Researcher: The target is the bacterial divalent-cation tolerance protein CutA: MKAVTLYITCSDETEARAIGKQLLTERLVACINILPAIQSLYWWNDEIQDDSETAFFAKTTEDKVDQIIKRIGELHSYDCPCVVALPIEKGNPAFLDWIVEQTKN

The starting binder is a nanobody: EVQLQASGGGFVQPGGSLRLSCAASGYTGSIKAIGWFRQAPGKEREFVSAILWVDFVLTYYADSVKGRFTISRDNSKNTVYLQMNSLRAEDTATYYCAPAKLRPKTFYAGELAYWGQGTQVTVSS

Predicted complex (target, then binder):
């Protein structure tokens, strides 16, 4: 079982907390870390937008990633939410083991 | 196919209140958000409020209505409500409800939104 970090963006902190808590309750993630305010610059309708969003990282295992992407699509207010996986090359072994333990069914 | 019917409009004095209803009929299983939109004569249709209901509930408001309007949902009746308080002349418009989606910071009606006749809200002394 290999630990992985996900990066997710949300419209605001309330949404990030709601989605994150739901994923925790379902044992899909071991923990989340919320970045309450990020600035997002992106193309929309041929104009560059400049908006505030909330991001969070979620620590989980590789075998859960597809399920989490599907769940976020169901829970998220966005039509096309950012949910991406970031491999963990190395880390504190006790923490990586803890991630695996917290995501056991 | 989902059909959404807006109702509850009327004539009201400034500072008054109205409660709009959006009743859904047909299959609603794929809808996770309903939004209220309004259009004054000669203006573009604009977002007012939305409610998302999945395993939790979130509500969203245009800046012009925050603190005055409250969106809610009656699970047992498949009905979404918009409680409009402290009404102003600028709130005069035809109000519509539709399935809604959020792109970053902007709600829009979904691809299959069906704009019915709406319900008229008139705020005048």
């Amino acid at each position: 079982m290999k630990a992985v970090t996900l990066y997710i963006t949300c419209s605001d902190e309330t949404e990030a907390r709601a989605i994150g808590k739901q994923l925790l309750t379902e044992r899909l993630v071991a923990c989340i870390n919320i970045l309450p305010a990020i600035q997002s610059l992106y193309w929309w309708n041929d104009e560059i937008q400049d908006d505030s969003e909330t991001a969070f990282f979620a620590k989980t295992t590789e075998d859960k990633v597809d399920q989490i992407i599907k769940r976020i699509g169901e829970l998220h207010s966005y039509d096309c939410p950012c949910v991406v996986a970031l491999p963990i090359e190395k880390g504190n072994p006790a923490f990586l083991d803890w991630i695996v333990e917290q995501t056991k069914n | 196919e989902v059909q959404l019917q807006a109702s509850g409009g009327g004539f009201v004095q400034p500072g008054g209140s109205l409660r709009l209803s959006c009743a859904a009929s047909g299959y609603t299983g794929s809808i996770k958000a309903i939004g209220w939109f309004r259009q004054a004569p000669g203006k573009e249709r604009e977002f007012v409020s939305a409610i998302l209901w999945v395993d939790f509930v979130l509500t969203y408001y245009a800046d012009s209505v925050k603190g005055r309007f409250t969106i809610s949902r009656d699970n047992s009746k498949n009905t979404v409500y918009l409680q409009m308080n402290s009404l102003r002349a600028e709130d005069t418009a035809t109000y519509y409800c539709a399935p809604a989606k959020l792109r970053p910071k902007t709600f829009y009606a979904g691809e299959l939104a069906y704009w019915g006749q709406g319900t008229q809200v008139t705020v005048s002394s």

How does it sit on the target?

Modeller: I number each chain sequentially, without an antibody numbering scheme. The binder's CDR2 lies against the target's helices: Phe56 rests on Ala18, Ile19 and Leu75, Val54 on Leu75, and Leu58 on Glu15. Binder Asp55 forms a salt bridge with target Arg71, though it also sits near the like-charged Glu26. In CDR1, Lys32 hydrogen-bonds to the target backbone at Gly73 and His76. CDR3, from Lys101 to Lys105, spans the target's Ser77 to Asp79 loop and the strands carrying Tyr42, Trp44 and Asp51.

All structures here, and all verdicts on whether a change helps, hurts or maintains binding, come from computation rather than measurement.

Researcher: The first trial is Pro104Met, in CDR3. The proline lies against target Tyr42 and Tyr78. What happens?

Modeller: It is a large predicted loss, and the variant has no reliable placement on the target. Proline restricts the backbone, so this version of the loop may depend on that stiffness.

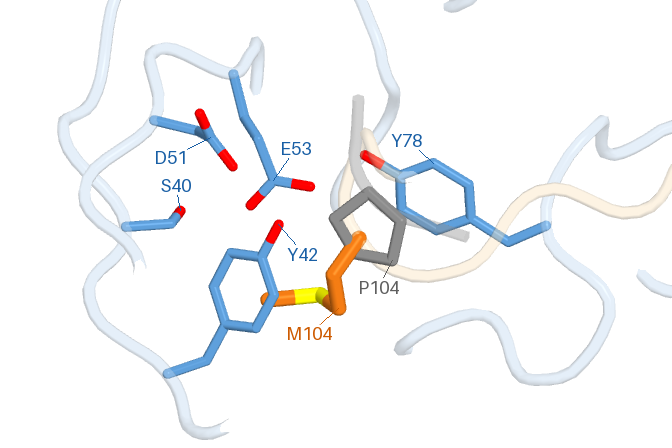
Close-up of Pro104Met near target Tyr42, Asp51 and Tyr78, with the old side chain gray, the new one orange and target residues blue. In every panel, a dashed line is a polar contact in that particular model; the text counts only contacts that most of the models share.

Researcher: What about Lys105His/Tyr108Arg? Lys105 touches target Asp51 and Ser52 and hydrogen-bonds to the backbone of Ser11 and Ser52. Tyr108 only grazes target Asp79.

Modeller: The calculation strongly disfavors the pair, again leaving the binding geometry uncertain. Histidine lacks lysine's reach and dependable charge, but this trial cannot separate the two changes.

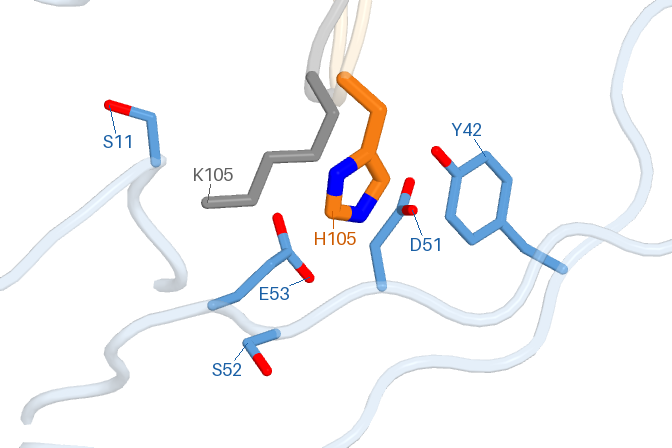
Lys105His near target Ser11, Asp51 and Ser52, with the variant superimposed on the parent's pose.

Researcher: And Tyr108Arg alone, at that glancing contact with target Asp79?

Modeller: That is predicted to weaken binding greatly, with no trustworthy pose. It could account for the previous result, so the histidine's effect remains unknown. Arginine near an aspartate sounds attractive, and the contacts don't explain the loss.

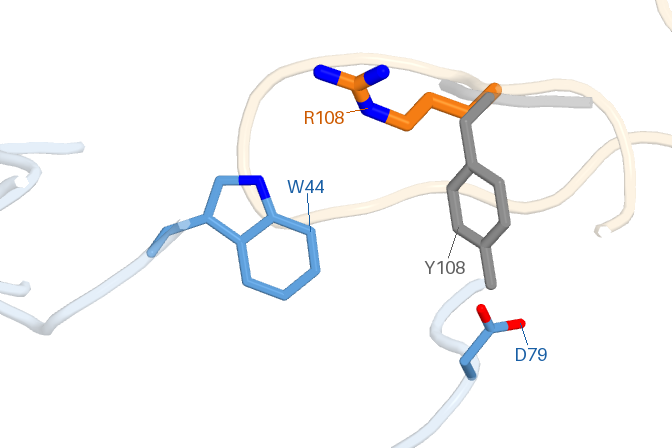
Tyr108Arg with target Trp44 and Asp79.

Researcher: Next is Ala33Met/Tyr108Thr. Ala33, in CDR1, has no consistent contact with the target, and Tyr108 still just brushes Asp79.

Modeller: This is a predicted gain, and it becomes the parent sequence, the running best on which further changes are made. Met33 reaches target Ser77, while Thr108 makes no lasting contact. The longer methionine may fill spare room, though either change could be responsible. Position 108 apparently need not be aromatic.

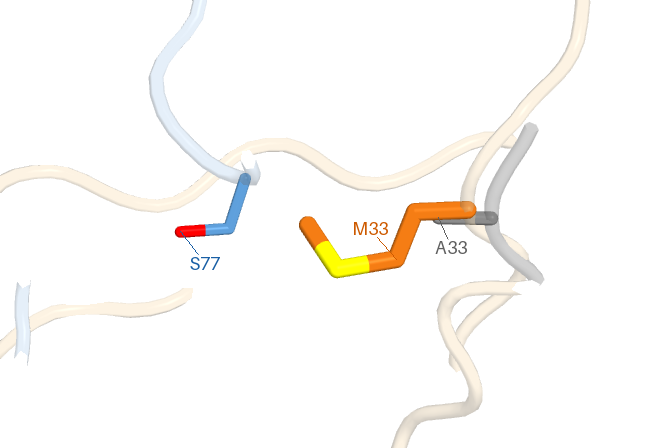
Ala33Met beside target Ser77.

Researcher: What does Leu102Arg do? This CDR3 leucine sits on target Ser77 and Tyr78, and its backbone hydrogen-bonds to that of Ser77.

Modeller: The variant is expected to be a stronger binder, so the change is kept. Arg102 still lies along Ser77 and Tyr78, but also touches and hydrogen-bonds to target Ser11, and its backbone now pairs with Asp79. Arginine probably suits the site because its hydrocarbon stem replaces leucine's packing while its tip reaches a polar partner.

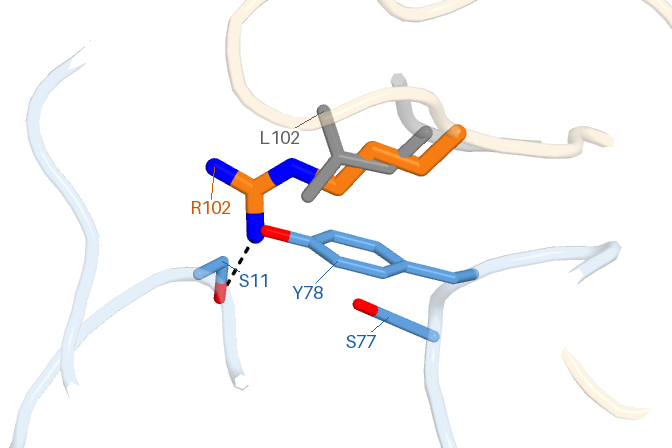
Leu102Arg among target Ser11, Ser77 and Tyr78.

Researcher: Next door is Lys101Arg. The lysine leans on target Asp79 and forms a salt bridge with it.

Modeller: Predicted binding is essentially unchanged, and the parent sequence keeps lysine. Arginine retains the salt bridge without the packing, so either positive side chain seems to serve.

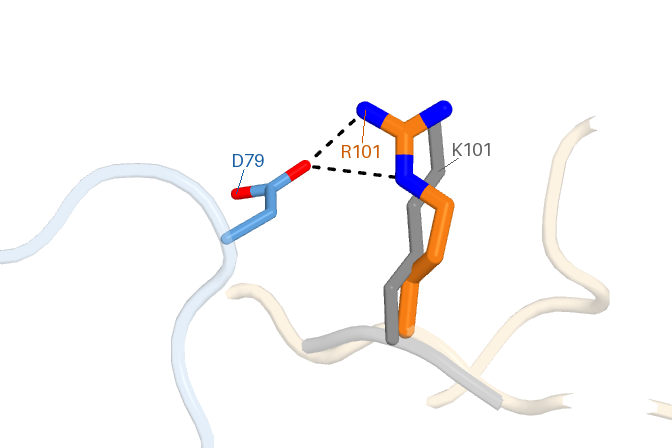
Lys101Arg beside target Asp79.

Researcher: How about Val54Met in CDR2, where the valine touches target Leu75?

Modeller: A large predicted loss. Met54 touches target Glu74 as well as Leu75, and binder Lys105 gains a salt bridge to Asp51, but binder Met33 leaves Ser77. The longer side chain may be shifting the nanobody out of a close fit.

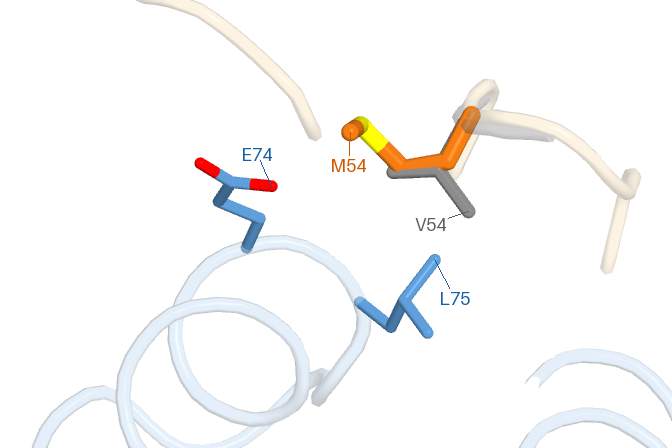
Val54Met against target Glu74 and Leu75.

Researcher: Now take Lys101Arg/Arg102Tyr. Lys101 pairs with target Asp79. Arg102 contacts Ser11, Ser77 and Tyr78, with hydrogen bonds to Ser11 and the Asp79 backbone.

Modeller: The calculation disfavors it. Arg101 holds on to Asp79. Tyr102 covers the same residues as the arginine, but the Ser11 hydrogen bond disappears and the backbone bond returns to Ser77. Binder Pro104 also trades target Asp51, Glu53 and Tyr78 for Trp44. Since Lys101Arg alone is neutral, the tyrosine is the likely cause, perhaps because a rigid ring cannot reproduce arginine's bonding.

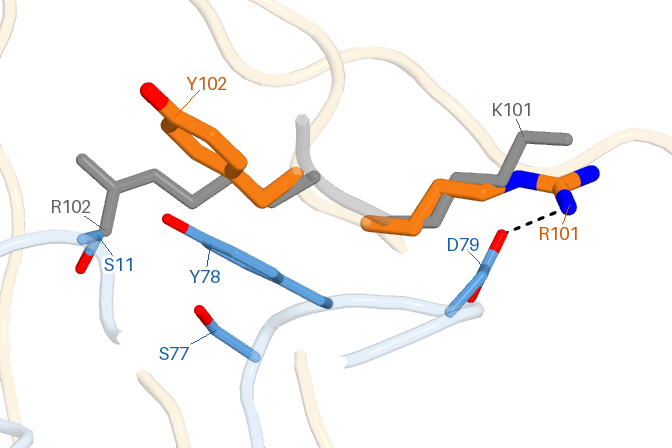
Lys101Arg/Arg102Tyr with target Ser11, Ser77, Tyr78 and Asp79.

Researcher: What does Pro104Met do in the current parent sequence? Here the proline touches target Tyr42, Asp51, Glu53 and Tyr78.

Modeller: This time it is predicted to strengthen binding, and it is carried forward. Met104 rests only on Tyr42. Binder Lys105 gains a hydrogen bond to the target's Ser52 backbone, while Lys101 loses Asp79. Methionine often sits well against aromatic rings, but the contacts alone don't explain the gain. The changes at 33, 102 and 108 are all that distinguish this from the first trial, so perhaps the loop, now held differently, no longer needs proline's stiffness.

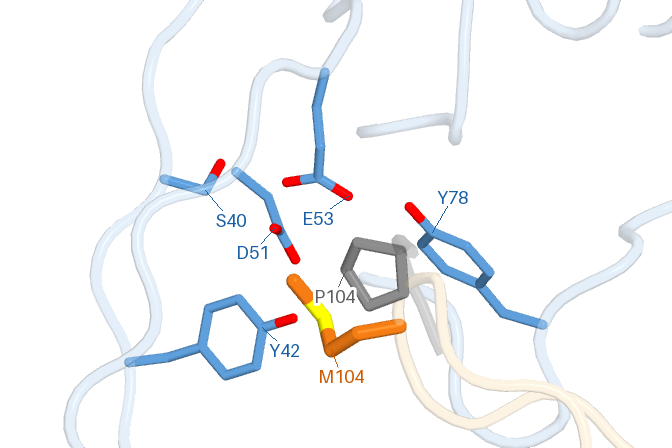
Pro104Met near target Tyr42, Asp51, Glu53 and Tyr78.

Researcher: And Lys101Arg, now that the lysine has no stable partner on the target?

Modeller: The calculation sees no real difference, so lysine stays. Arg101 restores the salt bridge to target Asp79, but an exposed ion pair may barely repay the cost of shedding water.

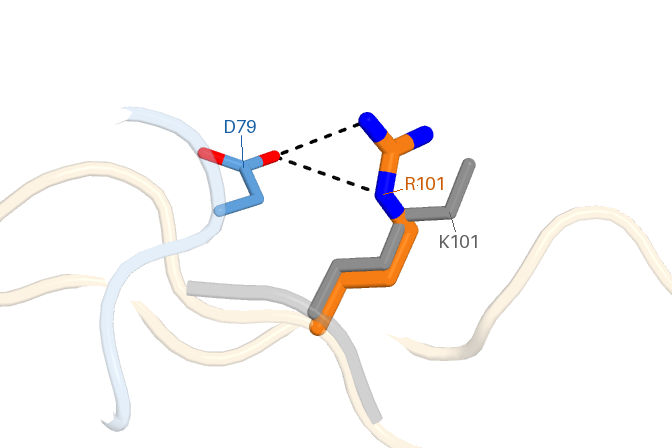
Lys101Arg and target Asp79.

Researcher: Back in CDR2, what about Phe56Leu? The ring lies on target Ala18, Ile19 and Leu75.

Modeller: That is expected to be a weaker binder. Leucine touches the same residues, and binder Tyr60 gains a hydrogen bond to target Glu15, but binder Asp55 slips off Gln22 and Leu75. The smaller side chain probably fills this hydrophobic patch less completely.

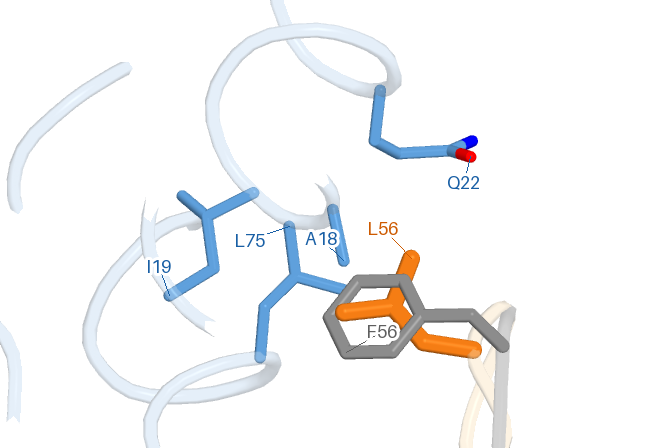
Phe56Leu with target Ala18, Ile19, Gln22 and Leu75.

Researcher: And Phe56Asp, replacing the same ring on that patch?

Modeller: It is predicted to weaken binding sharply. Asp56 makes no persistent contact with the target. A short, charged side chain presumably stays in water and leaves the nonpolar surface uncovered.

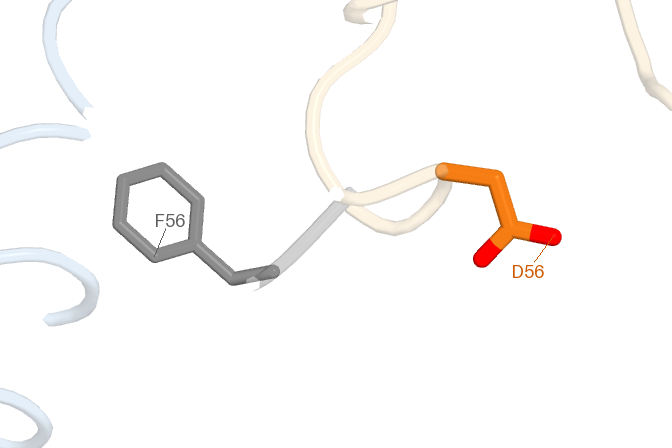
Phe56Asp, with the parent binder superimposed on the variant's pose and no target residues drawn.

Researcher: Next comes Lys101Arg/Gly110Glu. Neither CDR3 residue is in regular contact with the target.

Modeller: There is no appreciable predicted gain or loss, and neither change is kept. Arg101 again pairs with target Asp79. Glu110 stays off the interface, which is probably why it is tolerated.

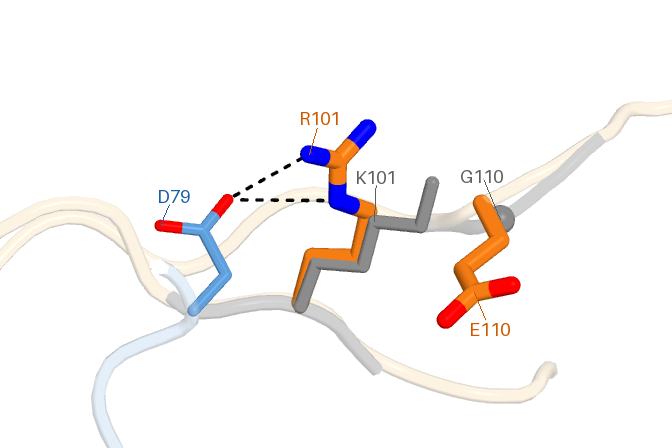
Lys101Arg/Gly110Glu, shown with target Asp79.

Researcher: What about Leu58Arg/Lys105Tyr? Leu58 rests on target Glu15, while Lys105 touches Asp51 and hydrogen-bonds to the Ser52 backbone.

Modeller: The pair is heavily disfavored by the calculation. Arg58 trades Glu15 for contact with target Thr14 and a salt bridge to Asp12. Tyr105 keeps lysine's contacts and adds a hydrogen bond to the Ser11 backbone. Binder Met104 picks up Glu53 and Tyr78, while Tyr60, in the framework, leaves Ser77. Removing the positive charge near Asp51 might be costly, as might losing leucine's packing, but neither is tested alone.

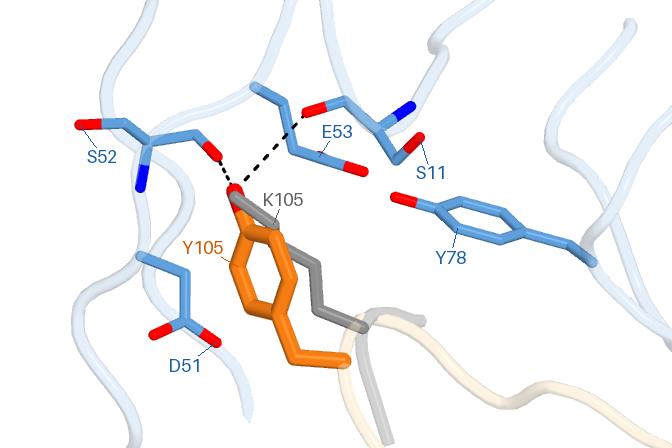
Lys105Tyr near target Ser11, Asp51 and Ser52.

Researcher: How does Val54Asn fare, at valine's contact with target Leu75?

Modeller: It gives a predicted loss, milder than methionine's. Asn54 still touches Leu75 and hydrogen-bonds to its backbone, but that may not compensate for burying a polar group. Both results suggest a site suited to something compact and nonpolar.

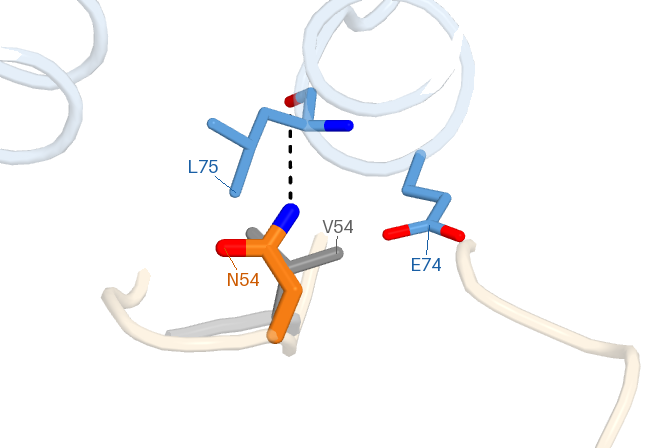
Val54Asn beside target Glu74 and Leu75.

Researcher: And Lys101Arg/Glu111Asp? Neither original residue has a settled contact with the target.

Modeller: Binding is predicted to stay about level, so the parent sequence stands. The salt bridge from Arg101 to target Asp79 reappears, again without evident benefit, and Asp111 preserves the charge at a position outside the interface.

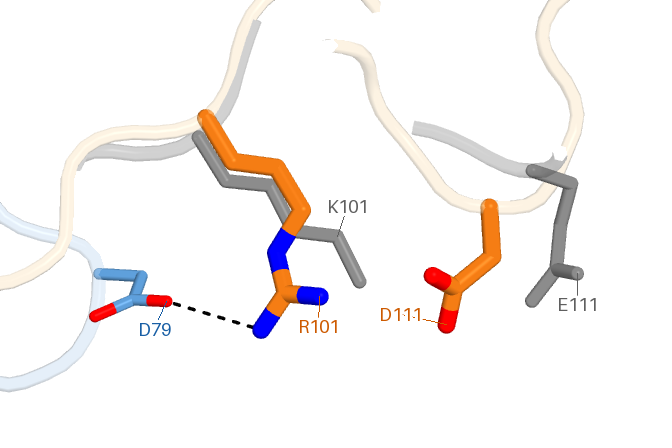
Lys101Arg/Glu111Asp, shown with target Asp79.

Researcher: What about Arg103Phe? This CDR3 arginine lies against target Trp44 and forms a salt bridge with Asp79.

Modeller: The calculation rates the two about equally, and arginine is retained. Phe103 gives up the salt bridge but contacts both Tyr42 and Trp44. Extra aromatic packing plausibly offsets the lost charge pair.

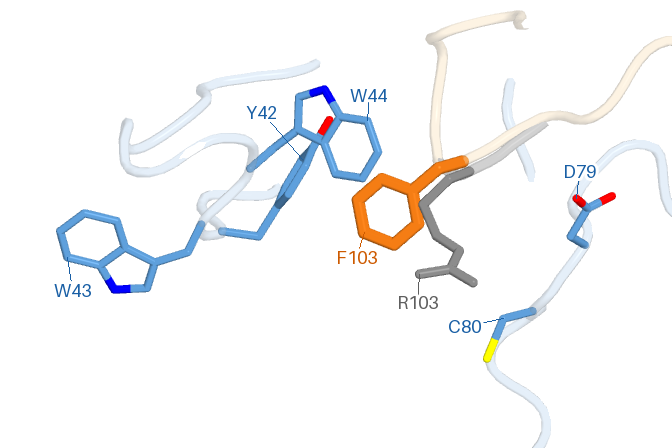
Arg103Phe among target Tyr42, Trp44 and Asp79.

Researcher: Then Lys32Arg/Phe56Trp. Lys32 hydrogen-bonds to the target backbone at Gly73 and His76, and Phe56 covers Ala18, Ile19 and Leu75.

Modeller: This is expected to be a much weaker binder. Arg32 keeps the His76 bond and touches Glu74, but loses Gly73. Trp56 covers the old patch plus Gln22, and binder Lys101 touches Asp79. However, binder Asp55, Leu58 and Tyr60 lose their contacts with target Gln22, Glu15 and Ser77, respectively. The bulkier ring may be prying that region away, although the arginine could equally contribute.

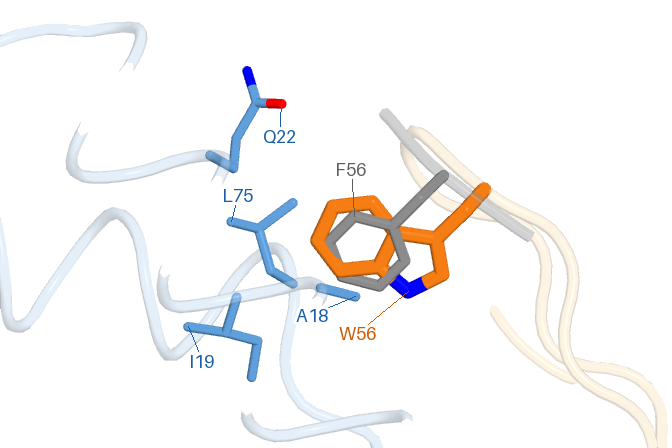
Phe56Trp with target Ala18, Ile19, Gln22 and Leu75.

Researcher: Which design comes out best overall?

Modeller: The one carrying Ala33Met/Leu102Arg/Pro104Met/Tyr108Thr: EVQLQASGGGFVQPGGSLRLSCAASGYTGSIKMIGWFRQAPGKEREFVSAILWVDFVLTYYADSVKGRFTISRDNSKNTVYLQMNSLRAEDTATYYCAPAKRRMKTFTAGELAYWGQGTQVTVSS

It is expected to be a far stronger binder than the start, and its interface is confidently modelled. Arg102 now hydrogen-bonds to target Ser77 as well as Ser11. Met33 no longer shows a steady contact, while binder Tyr60 lies against Ser77.

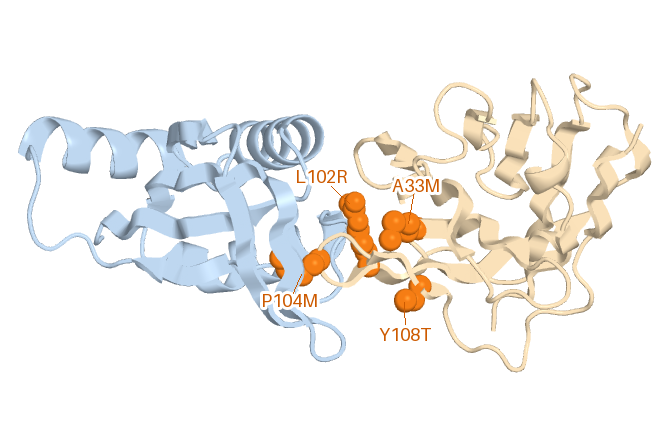
The final complex, with the target pale blue, the binder pale orange and side chains that differ from the start as orange spheres.

Researcher: So what does this target want from a binder?

Modeller: On the helical side, the predictions favor a close nonpolar fit: phenylalanine at binder position 56 over target Ala18, Ile19 and Leu75, and compact valine at 54. In CDR3 they favor arginine at 102, packing along the target's Ser77 and Tyr78 while hydrogen-bonding to Ser11. Position 103 accepts arginine or phenylalanine against Trp44. Methionine at 104 suits Tyr42, but only with the earlier changes in place. Binder Lys32, Leu58 and Lys105 are reasonable to keep, though their replacements appear only in pairs.

The predictions argue against a smaller or charged residue at 56, a longer or polar one at 54, tyrosine at 102 and, at least in the starting design, arginine at 108. They show no reward for adding a salt bridge from position 101 to target Asp79. What they favor is a snug fit at the helices, together with a CDR3 that both packs against the target's Ser77 to Asp79 loop and hydrogen-bonds to it.